# A nanobody meets the helices of a STAS domain

An arginine juts from a helix of our target, a STAS domain-containing protein from Azospirillum, placing a positive charge beside a patch of small hydrophobic side chains. Here we mutate a nanobody against that surface, comparing each step with the current lead, the best design so far. Every structure and binding verdict below comes from computation, and none from experiment.

Target sequence: MVDRSNHTTIRFSGSVTFSQVEDAYDRLRDALFGQASVAVDCDQLAETDLGFVQTLIAARVSARRRDVAFSLKQPLAEPLLDVLRRGGFLNDPQHADFWTGGV

Starting nanobody: EVKLVESGGGLVQPGGSLRLSCAASGSISSLLGTGWYRQTPGKQRDLVADIFNPSLTDYGDSVKGRFTISRDNTKNTVYLQMNSLKPEDTAVYYCYGLKLNLREYWGQGTQVTVSS

This is the structural model for those sequences.
Amino acid sequence: MVDRSNHTTIRFSGSVTFSQVEDAYDRLRDALFGQASVAVDCDQLAETDLGFVQTLIAARVSARRRDVAFSLKQPLAEPLLDVLRRGGFLNDPQHADFWTGGV
Amino acid sequence: EVKLVESGGGLVQPGGSLRLSCAASGSISSLLGTGWYRQTPGKQRDLVADIFNPSLTDYGDSVKGRFTISRDNTKNTVYLQMNSLKPEDTAVYYCYGLKLNLREYWGQGTQVTVSS
């Protein structure tokens, strides 16, 4: 029996900025294969930027295409929240649930 | 908003190559990502390749190593270089684009037929 109901958590820590986003995306994209769900844990994230936010959106799109549940473990680390606030991402009611965990 | 127009499709023999182009009206730099899907009759659209800012690429398993996506922001164009074409690559190829708010834009499609 091939198990297609696996769940996994991908953790990011330290600095994930534009110079790390290709590796970050590769990790997320690869984790989507054969999974029912993937959660991203940024609890130990110390530094980030718009590049990582775009990476998370790209991974969310990829997960939708593959019918993989994709979520961000709450609460989000402050470095990520700062980028989201400054970029206005939390003000978009159509997509705020992704960033806030659906409340 | 953004309109996408594909070109470069056609009939080609197995082992041959084609280059698809997707011209965008408006600024392609306003898009989070752009890419290509393909569809055969009776099936859902499948990812062929996409490229997200800043240069994050993904490929469908059946085309990896044979197809290359690239983008030229100054020409507002996305390219798909398709090498080592197989009959299984026969499909309508759709260009798509995505904004940060997840609004999708789709081209009208271009037919690629790989047949001896």
């Amino acid at each position: 029996m091939v198990d297609r109901s696996n769940h996994t958590t991908i953790r990011f820590s330290g600095s994930v900025t534009f110079s790390q986003v290709e590796d970050a995306y590769d990790r997320l994209r690869d984790a989507l294969f054969g999974q029912a769900s993937v959660a991203v844990d940024c609890d130990q994230l110390a530094e980030t930027d718009l590049g990582f936010v775009q990476t998370l959106i790209a991974a969310r799109v990829s997960a939708r295409r593959r019918d993989v549940a994709f979520s961000l473990k709450q609460p989000l680390a402050e470095p990520l929240l700062d980028v989201l606030r400054r970029g206005g991402f939390l003000n978009d009611p159509q997509h705020a649930d992704f960033w806030t965990g659906g409340v | 908003e953004v309109k996408l127009v594909e070109s470069g499709g056609g009939l080609v023999q197995p082992g041959g190559s084609l280059r698809l182009s997707c011209a965008a009206s408006g600024s392609i730099s306003s898009l989070l990502g752009t890419g290509w899907y393909r569809q055969t009759p009776g099936k859902q659209r499948d990812l062929v390749a996409d490229i997200f800012n800043p240069s994050l690429t993904d490929y469908g398993d059946s085309v990896k190593g044979r197809f290359t996506i690239s983008r030229d922001n100054t020409k507002n164009t996305v390219y798909l270089q398709m090498n080592s074409l197989k009959p299984e690559d026969t499909a309508v190829y759709y260009c798509y684009g995505l904004k940060l708010n997840l609004r999708e834009y789709w081209g009208q499609g271009t037919q690629v037929t790989v047949s001896s």

Numbering runs sequentially along each chain, without an antibody scheme. Residues belong to the nanobody unless marked as the target's.

At the start, D50 in the CDR2 loop pairs with that arginine, target R65. CDR1 reaches target Q54 and I57, while CDR3 lies against target F89 and H95.

## CDR2 and its neighbours

Step 1. D50 forms a salt bridge with target R65, and S55 grazes target E22. What do D50Y and S55Y do together?

Prediction: Binding is weaker, and the starting design stays. No reliable pose emerges. Losing the charge pair is a plausible cause, though either tyrosine could contribute.

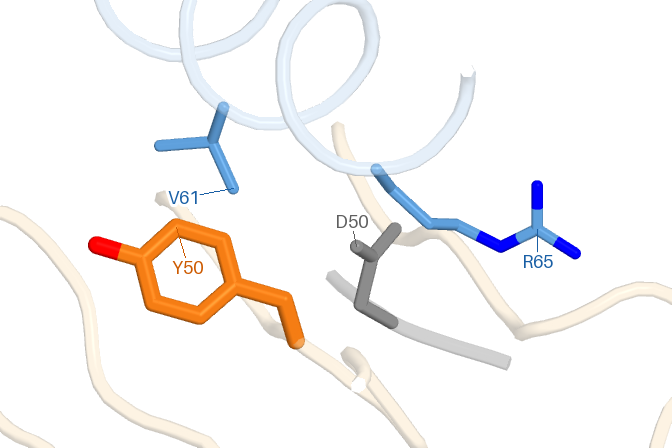
D50Y beside target V61 and R65, with the old side chain gray, the new one orange and target residues blue. In every panel, a dashed line is a polar contact in that particular model; the text follows the consensus of the predictions, so the two can differ.

Step 2. P54 rests against target V21. How does P54L fare?

Prediction: Binding is stronger, making this the current lead. The leucine finds no lasting partner, but N53 now hydrogen-bonds to target Q54, and S55 to target E22. Removing proline's rigid ring may let the loop settle more comfortably.

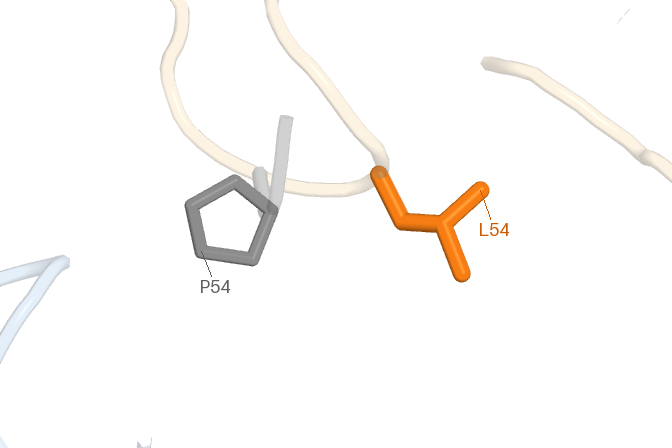
P54L, with the old binder laid onto the new pose.

Step 3. F52 covers target A58 and V61, and L98 in CDR3 also touches that valine. What about F52Y with L98G?

Prediction: The pair binds much more weakly, with no convincing placement. Tyrosine may push a hydroxyl into a greasy contact, while glycine removes a side chain from it; their effects cannot be separated.

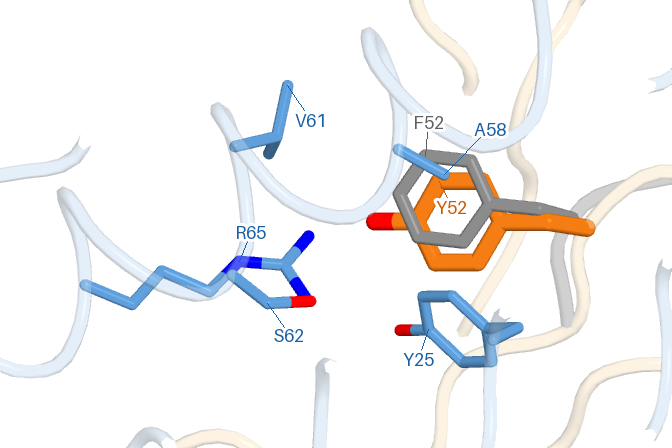
F52Y overlaid on the earlier pose, near target Y25, A58 and V61.

Step 4. L31 has no stable contact, while N53 hydrogen-bonds to target Q54. What follows from L31F and N53G?

Prediction: Weaker binding. Neither new residue holds the target, and despite gains elsewhere, L98 leaves target V61 and L100 leaves target I57. The missing asparagine hydrogen bond may be part of the cost.

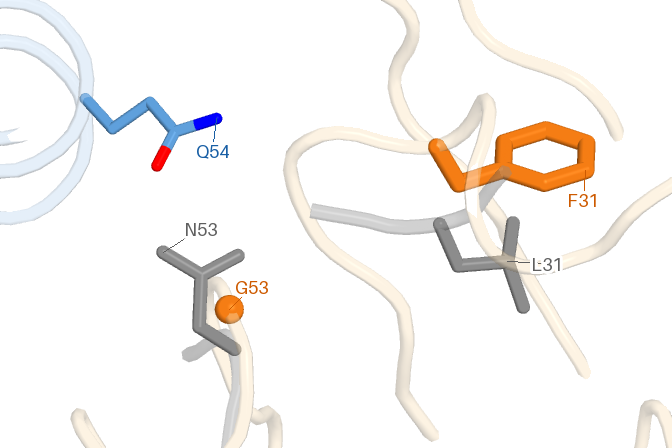
N53G and L31F, shown with target Q54.

Step 5. L32 in CDR1 leans on target Q54 and I57, and F52 on target A58 and V61. How do L32Y and F52I compare?

Prediction: They make binding far weaker and leave the pose uncertain. Both variants that replace F52 fare badly, suggesting its ring matters, but each carries a second mutation.

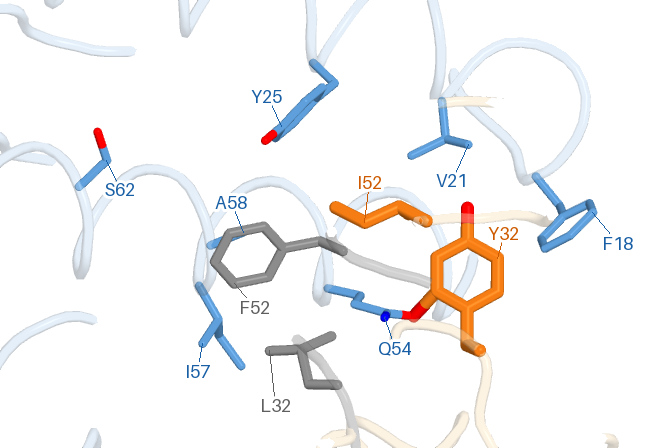
F52I and L32Y among target Y25, Q54, I57 and A58.

## The far end of CDR2

Step 6. L56 sits against target E22 and Y25. D58 touches target R29 and forms a salt bridge with target R66. What happens with L56Y and D58Q?

Prediction: Binding becomes much weaker, without a dependable pose. Glutamine gives up the negative charge, and tyrosine may crowd the space leucine fills.

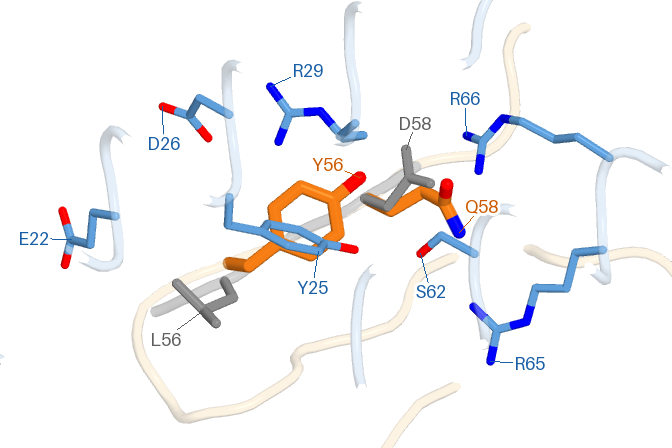
L56Y and D58Q overlaid on the earlier pose, with target E22, Y25, R29 and R66.

Step 7. The current lead still has D58 beside target R29 and R66. What does D58Y do alone?

Prediction: Far weaker binding, again with no trustworthy pose. This isolates position 58, where a small acid probably suits the two arginines better than a bulky neutral ring.

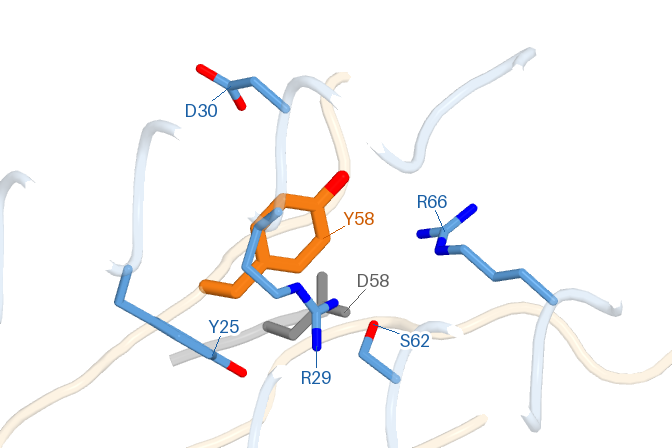
D58Y near target Y25, R29 and R66.

## CDR3 and CDR1

Step 8. L100 contacts target I57 and F89 and makes a backbone hydrogen bond to target H95. R103 has no regular partner. What comes of L100I and R103E?

Prediction: This variant binds more strongly, and both mutations join the current lead. I100 keeps the same partners and E103 gains none, so the contacts do not explain the result. A more negative binder might suit this arginine-rich surface, but neither mutation is tested alone.

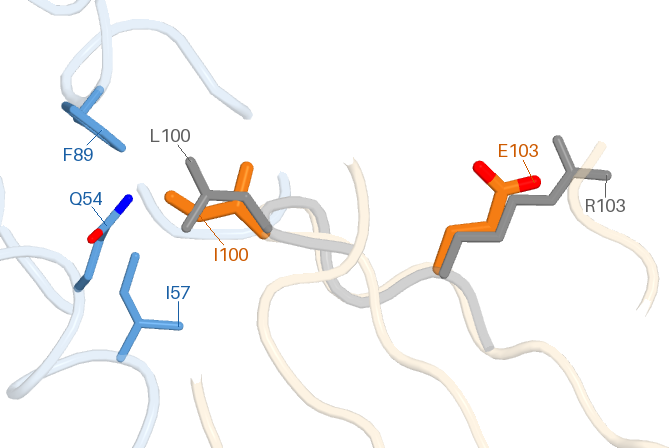
L100I and R103E, shown with target Q54, I57 and F89.

Step 9. L98 meets target V61, and L102 meets target H95. Where do L98D and L102R take us?

Prediction: To much weaker binding and an unresolved pose. Both mutations put a charge where leucine makes contact, and shedding water from charged groups is probably costly here.

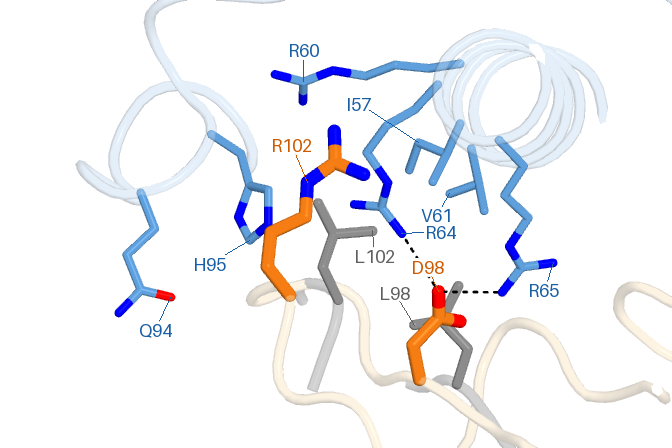
L102R and L98D near target R60, V61, R64 and H95.

Step 10. L32 lies against target Q54 and I57. What is the effect of L32F?

Prediction: Stronger binding, so F32 is carried forward. The ring keeps both partners and adds target A58, apparently filling the patch more fully. Framework Y37 now presses against target R65 and F52 against target Y25, although I100 loses target F89. The similar tyrosine in step 5 may have suffered from its hydroxyl or from the accompanying F52I.

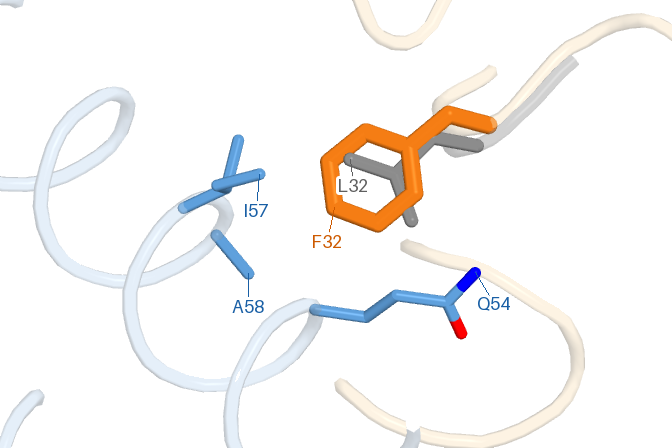
L32F beside target Q54, I57 and A58.

## Charged and hydrophobic contacts along the helices

Step 11. D58 still adjoins target R29 and pairs with target R66. How does D58V do?

Prediction: Binding is far weaker. The nanobody adopts a different pose, with V58 against target Y25. Since a small replacement fares badly just as a large one does, lost charge is a likelier explanation than crowding.

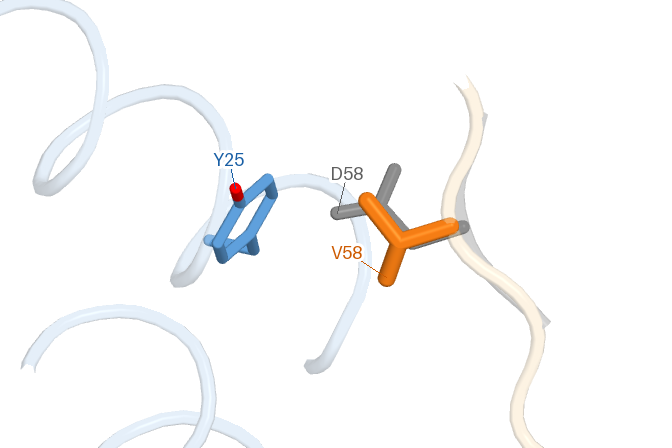
D58V near target Y25, with the old binder laid onto the new pose.

Step 12. L56 spans target E22 and Y25. What changes with L56V?

Prediction: The variant binds more weakly. Valine keeps only target Y25, while S55 loses target E22 and F52 loses target Y25. L54 picks up target V21 and Q54, but the shorter valine seems to leave the loop less well seated.

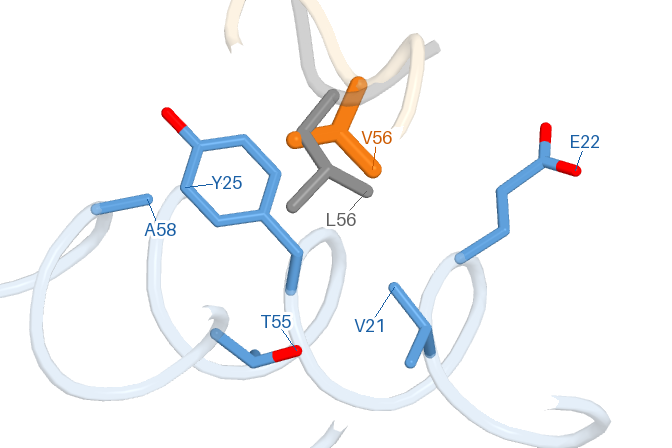
L56V among target V21, E22 and Y25.

Step 13. D50 retains its salt bridge to target R65. What does D50A bring?

Prediction: Much weaker binding, with no credible pose. Alanine is unlikely to clash with anything, so this single mutation points to the salt bridge as an anchor.

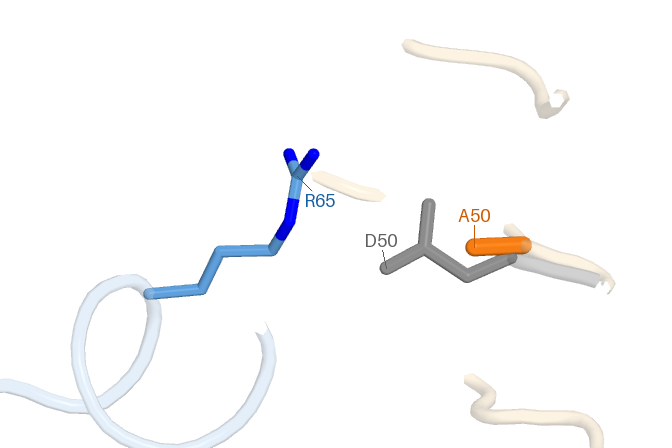
D50A overlaid on the earlier pose, beside target R65.

Step 14. F32 covers target Q54, I57 and A58. What about F32E?

Prediction: Binding comes out far weaker. Glutamate hydrogen-bonds to target Q54 but abandons the two hydrophobic partners. A polar bond appears to be poor compensation for that buried surface, even on a target rich in arginine.

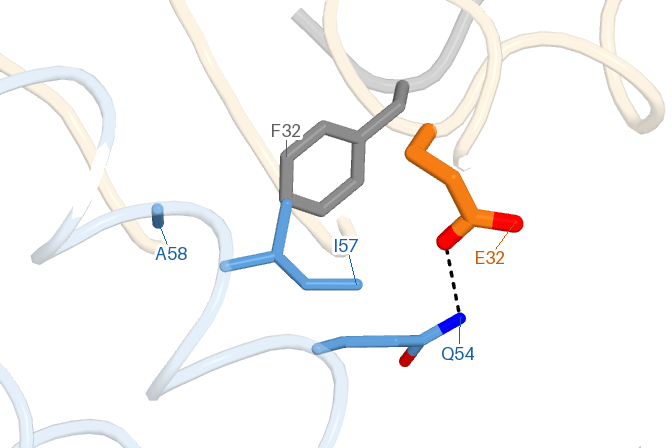
F32E with target Q54, I57 and A58.

## The CDR2 turn

Step 15. S55 nestles against target E22 and hydrogen-bonds to it. How does S55F fare?

Prediction: It makes binding weaker. The ring touches target F18, V21 and E22 but cannot supply serine's hydrogen bond, which may be worth more here than broader contact.

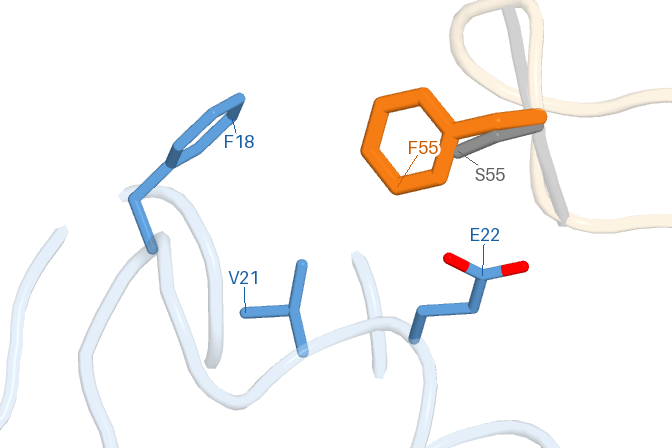
S55F beside target F18, V21 and E22.

Step 16. L56 again starts against target E22 and Y25. What does L56P do?

Prediction: Much weaker binding follows. Proline keeps target Y25, but positions 55 and 56 both lose target E22, as with valine. Proline's backbone constraint may explain the larger penalty.

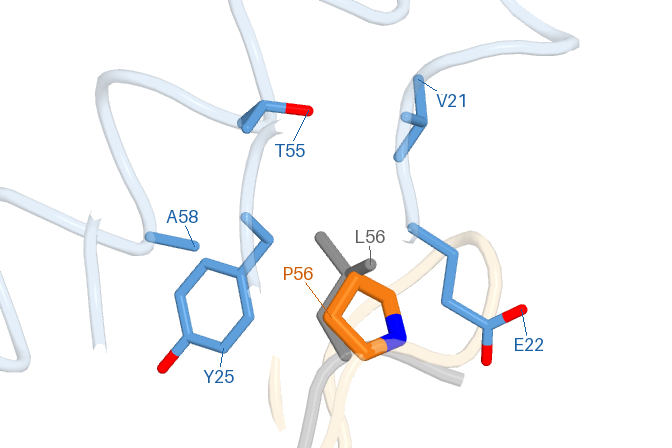
L56P near target V21, E22 and Y25.

## CDR3 beside target V61

Step 17. L98 touches target V61. I100 contacts target Q54 and I57, with a backbone hydrogen bond to target H95. What results from L98R and I100T?

Prediction: Binding is much weaker. R98 still reaches target V61 but brings its charge close to target R65, and T100 keeps only the backbone bond. N53 and S55 lose their hydrogen bonds too. Repulsion and reduced packing could both contribute.

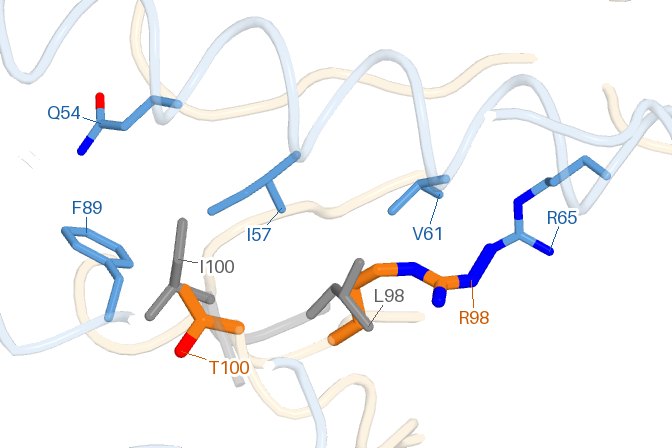
I100T and L98R with target Q54, I57, V61 and R65.

Step 18. With L98 resting on target V61, what does L98Y do alone?

Prediction: Weaker binding, so the current lead stands. Tyrosine preserves the valine contact, yet S55 and L56 part from target E22 as L54 meets target F18 and V21. The larger ring may nudge the whole nanobody.

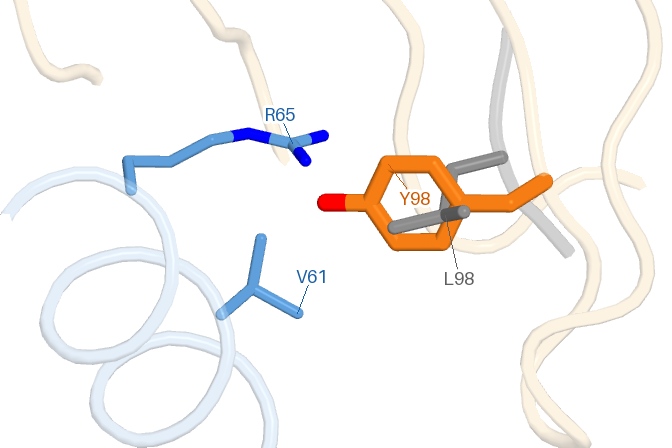
L98Y beside target V61 and R65.

## The whole interface

The best design is the one from step 10, carrying L32F, P54L, L100I and R103E. Its predicted binding is far stronger than the starting design's, with moderate confidence in the modelled interface.

Final nanobody: EVKLVESGGGLVQPGGSLRLSCAASGSISSLFGTGWYRQTPGKQRDLVADIFNLSLTDYGDSVKGRFTISRDNTKNTVYLQMNSLKPEDTAVYYCYGLKINLEEYWGQGTQVTVSS

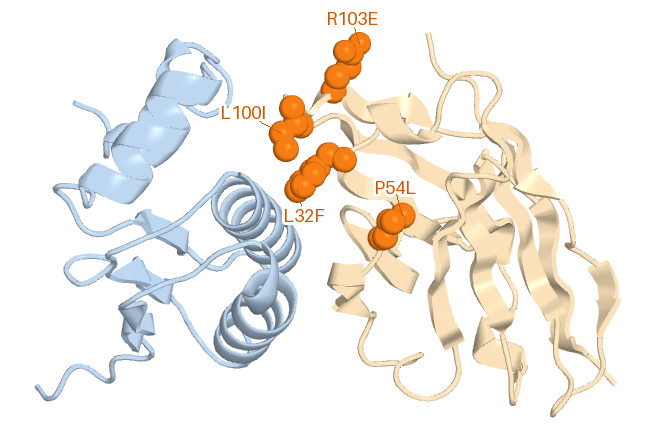
The final complex, with the target pale blue, the binder pale orange and side chains that differ from the start as orange spheres.

What does this target want? The predictions favor aspartates at binder positions 50 and 58, facing target R65 and R66, with the binder's Y37 and Y96 also hydrogen-bonding to the first of these arginines. Over target I57, A58 and V61, they favor hydrophobic side chains: phenylalanines at binder positions 32 and 52, leucine at 98 and isoleucine at 100, although the evidence for 52 and 100 comes only from paired mutations.

In the CDR2 turn, they prefer leucine to proline at 54, small hydrogen-bonding residues at 53 and 55, and leucine's full reach at 56. The changes to avoid, on these predictions, are neutralizing either aspartate, putting charge on the hydrophobic patch, adding bulk at 55 or 98, and shortening or stiffening position 56.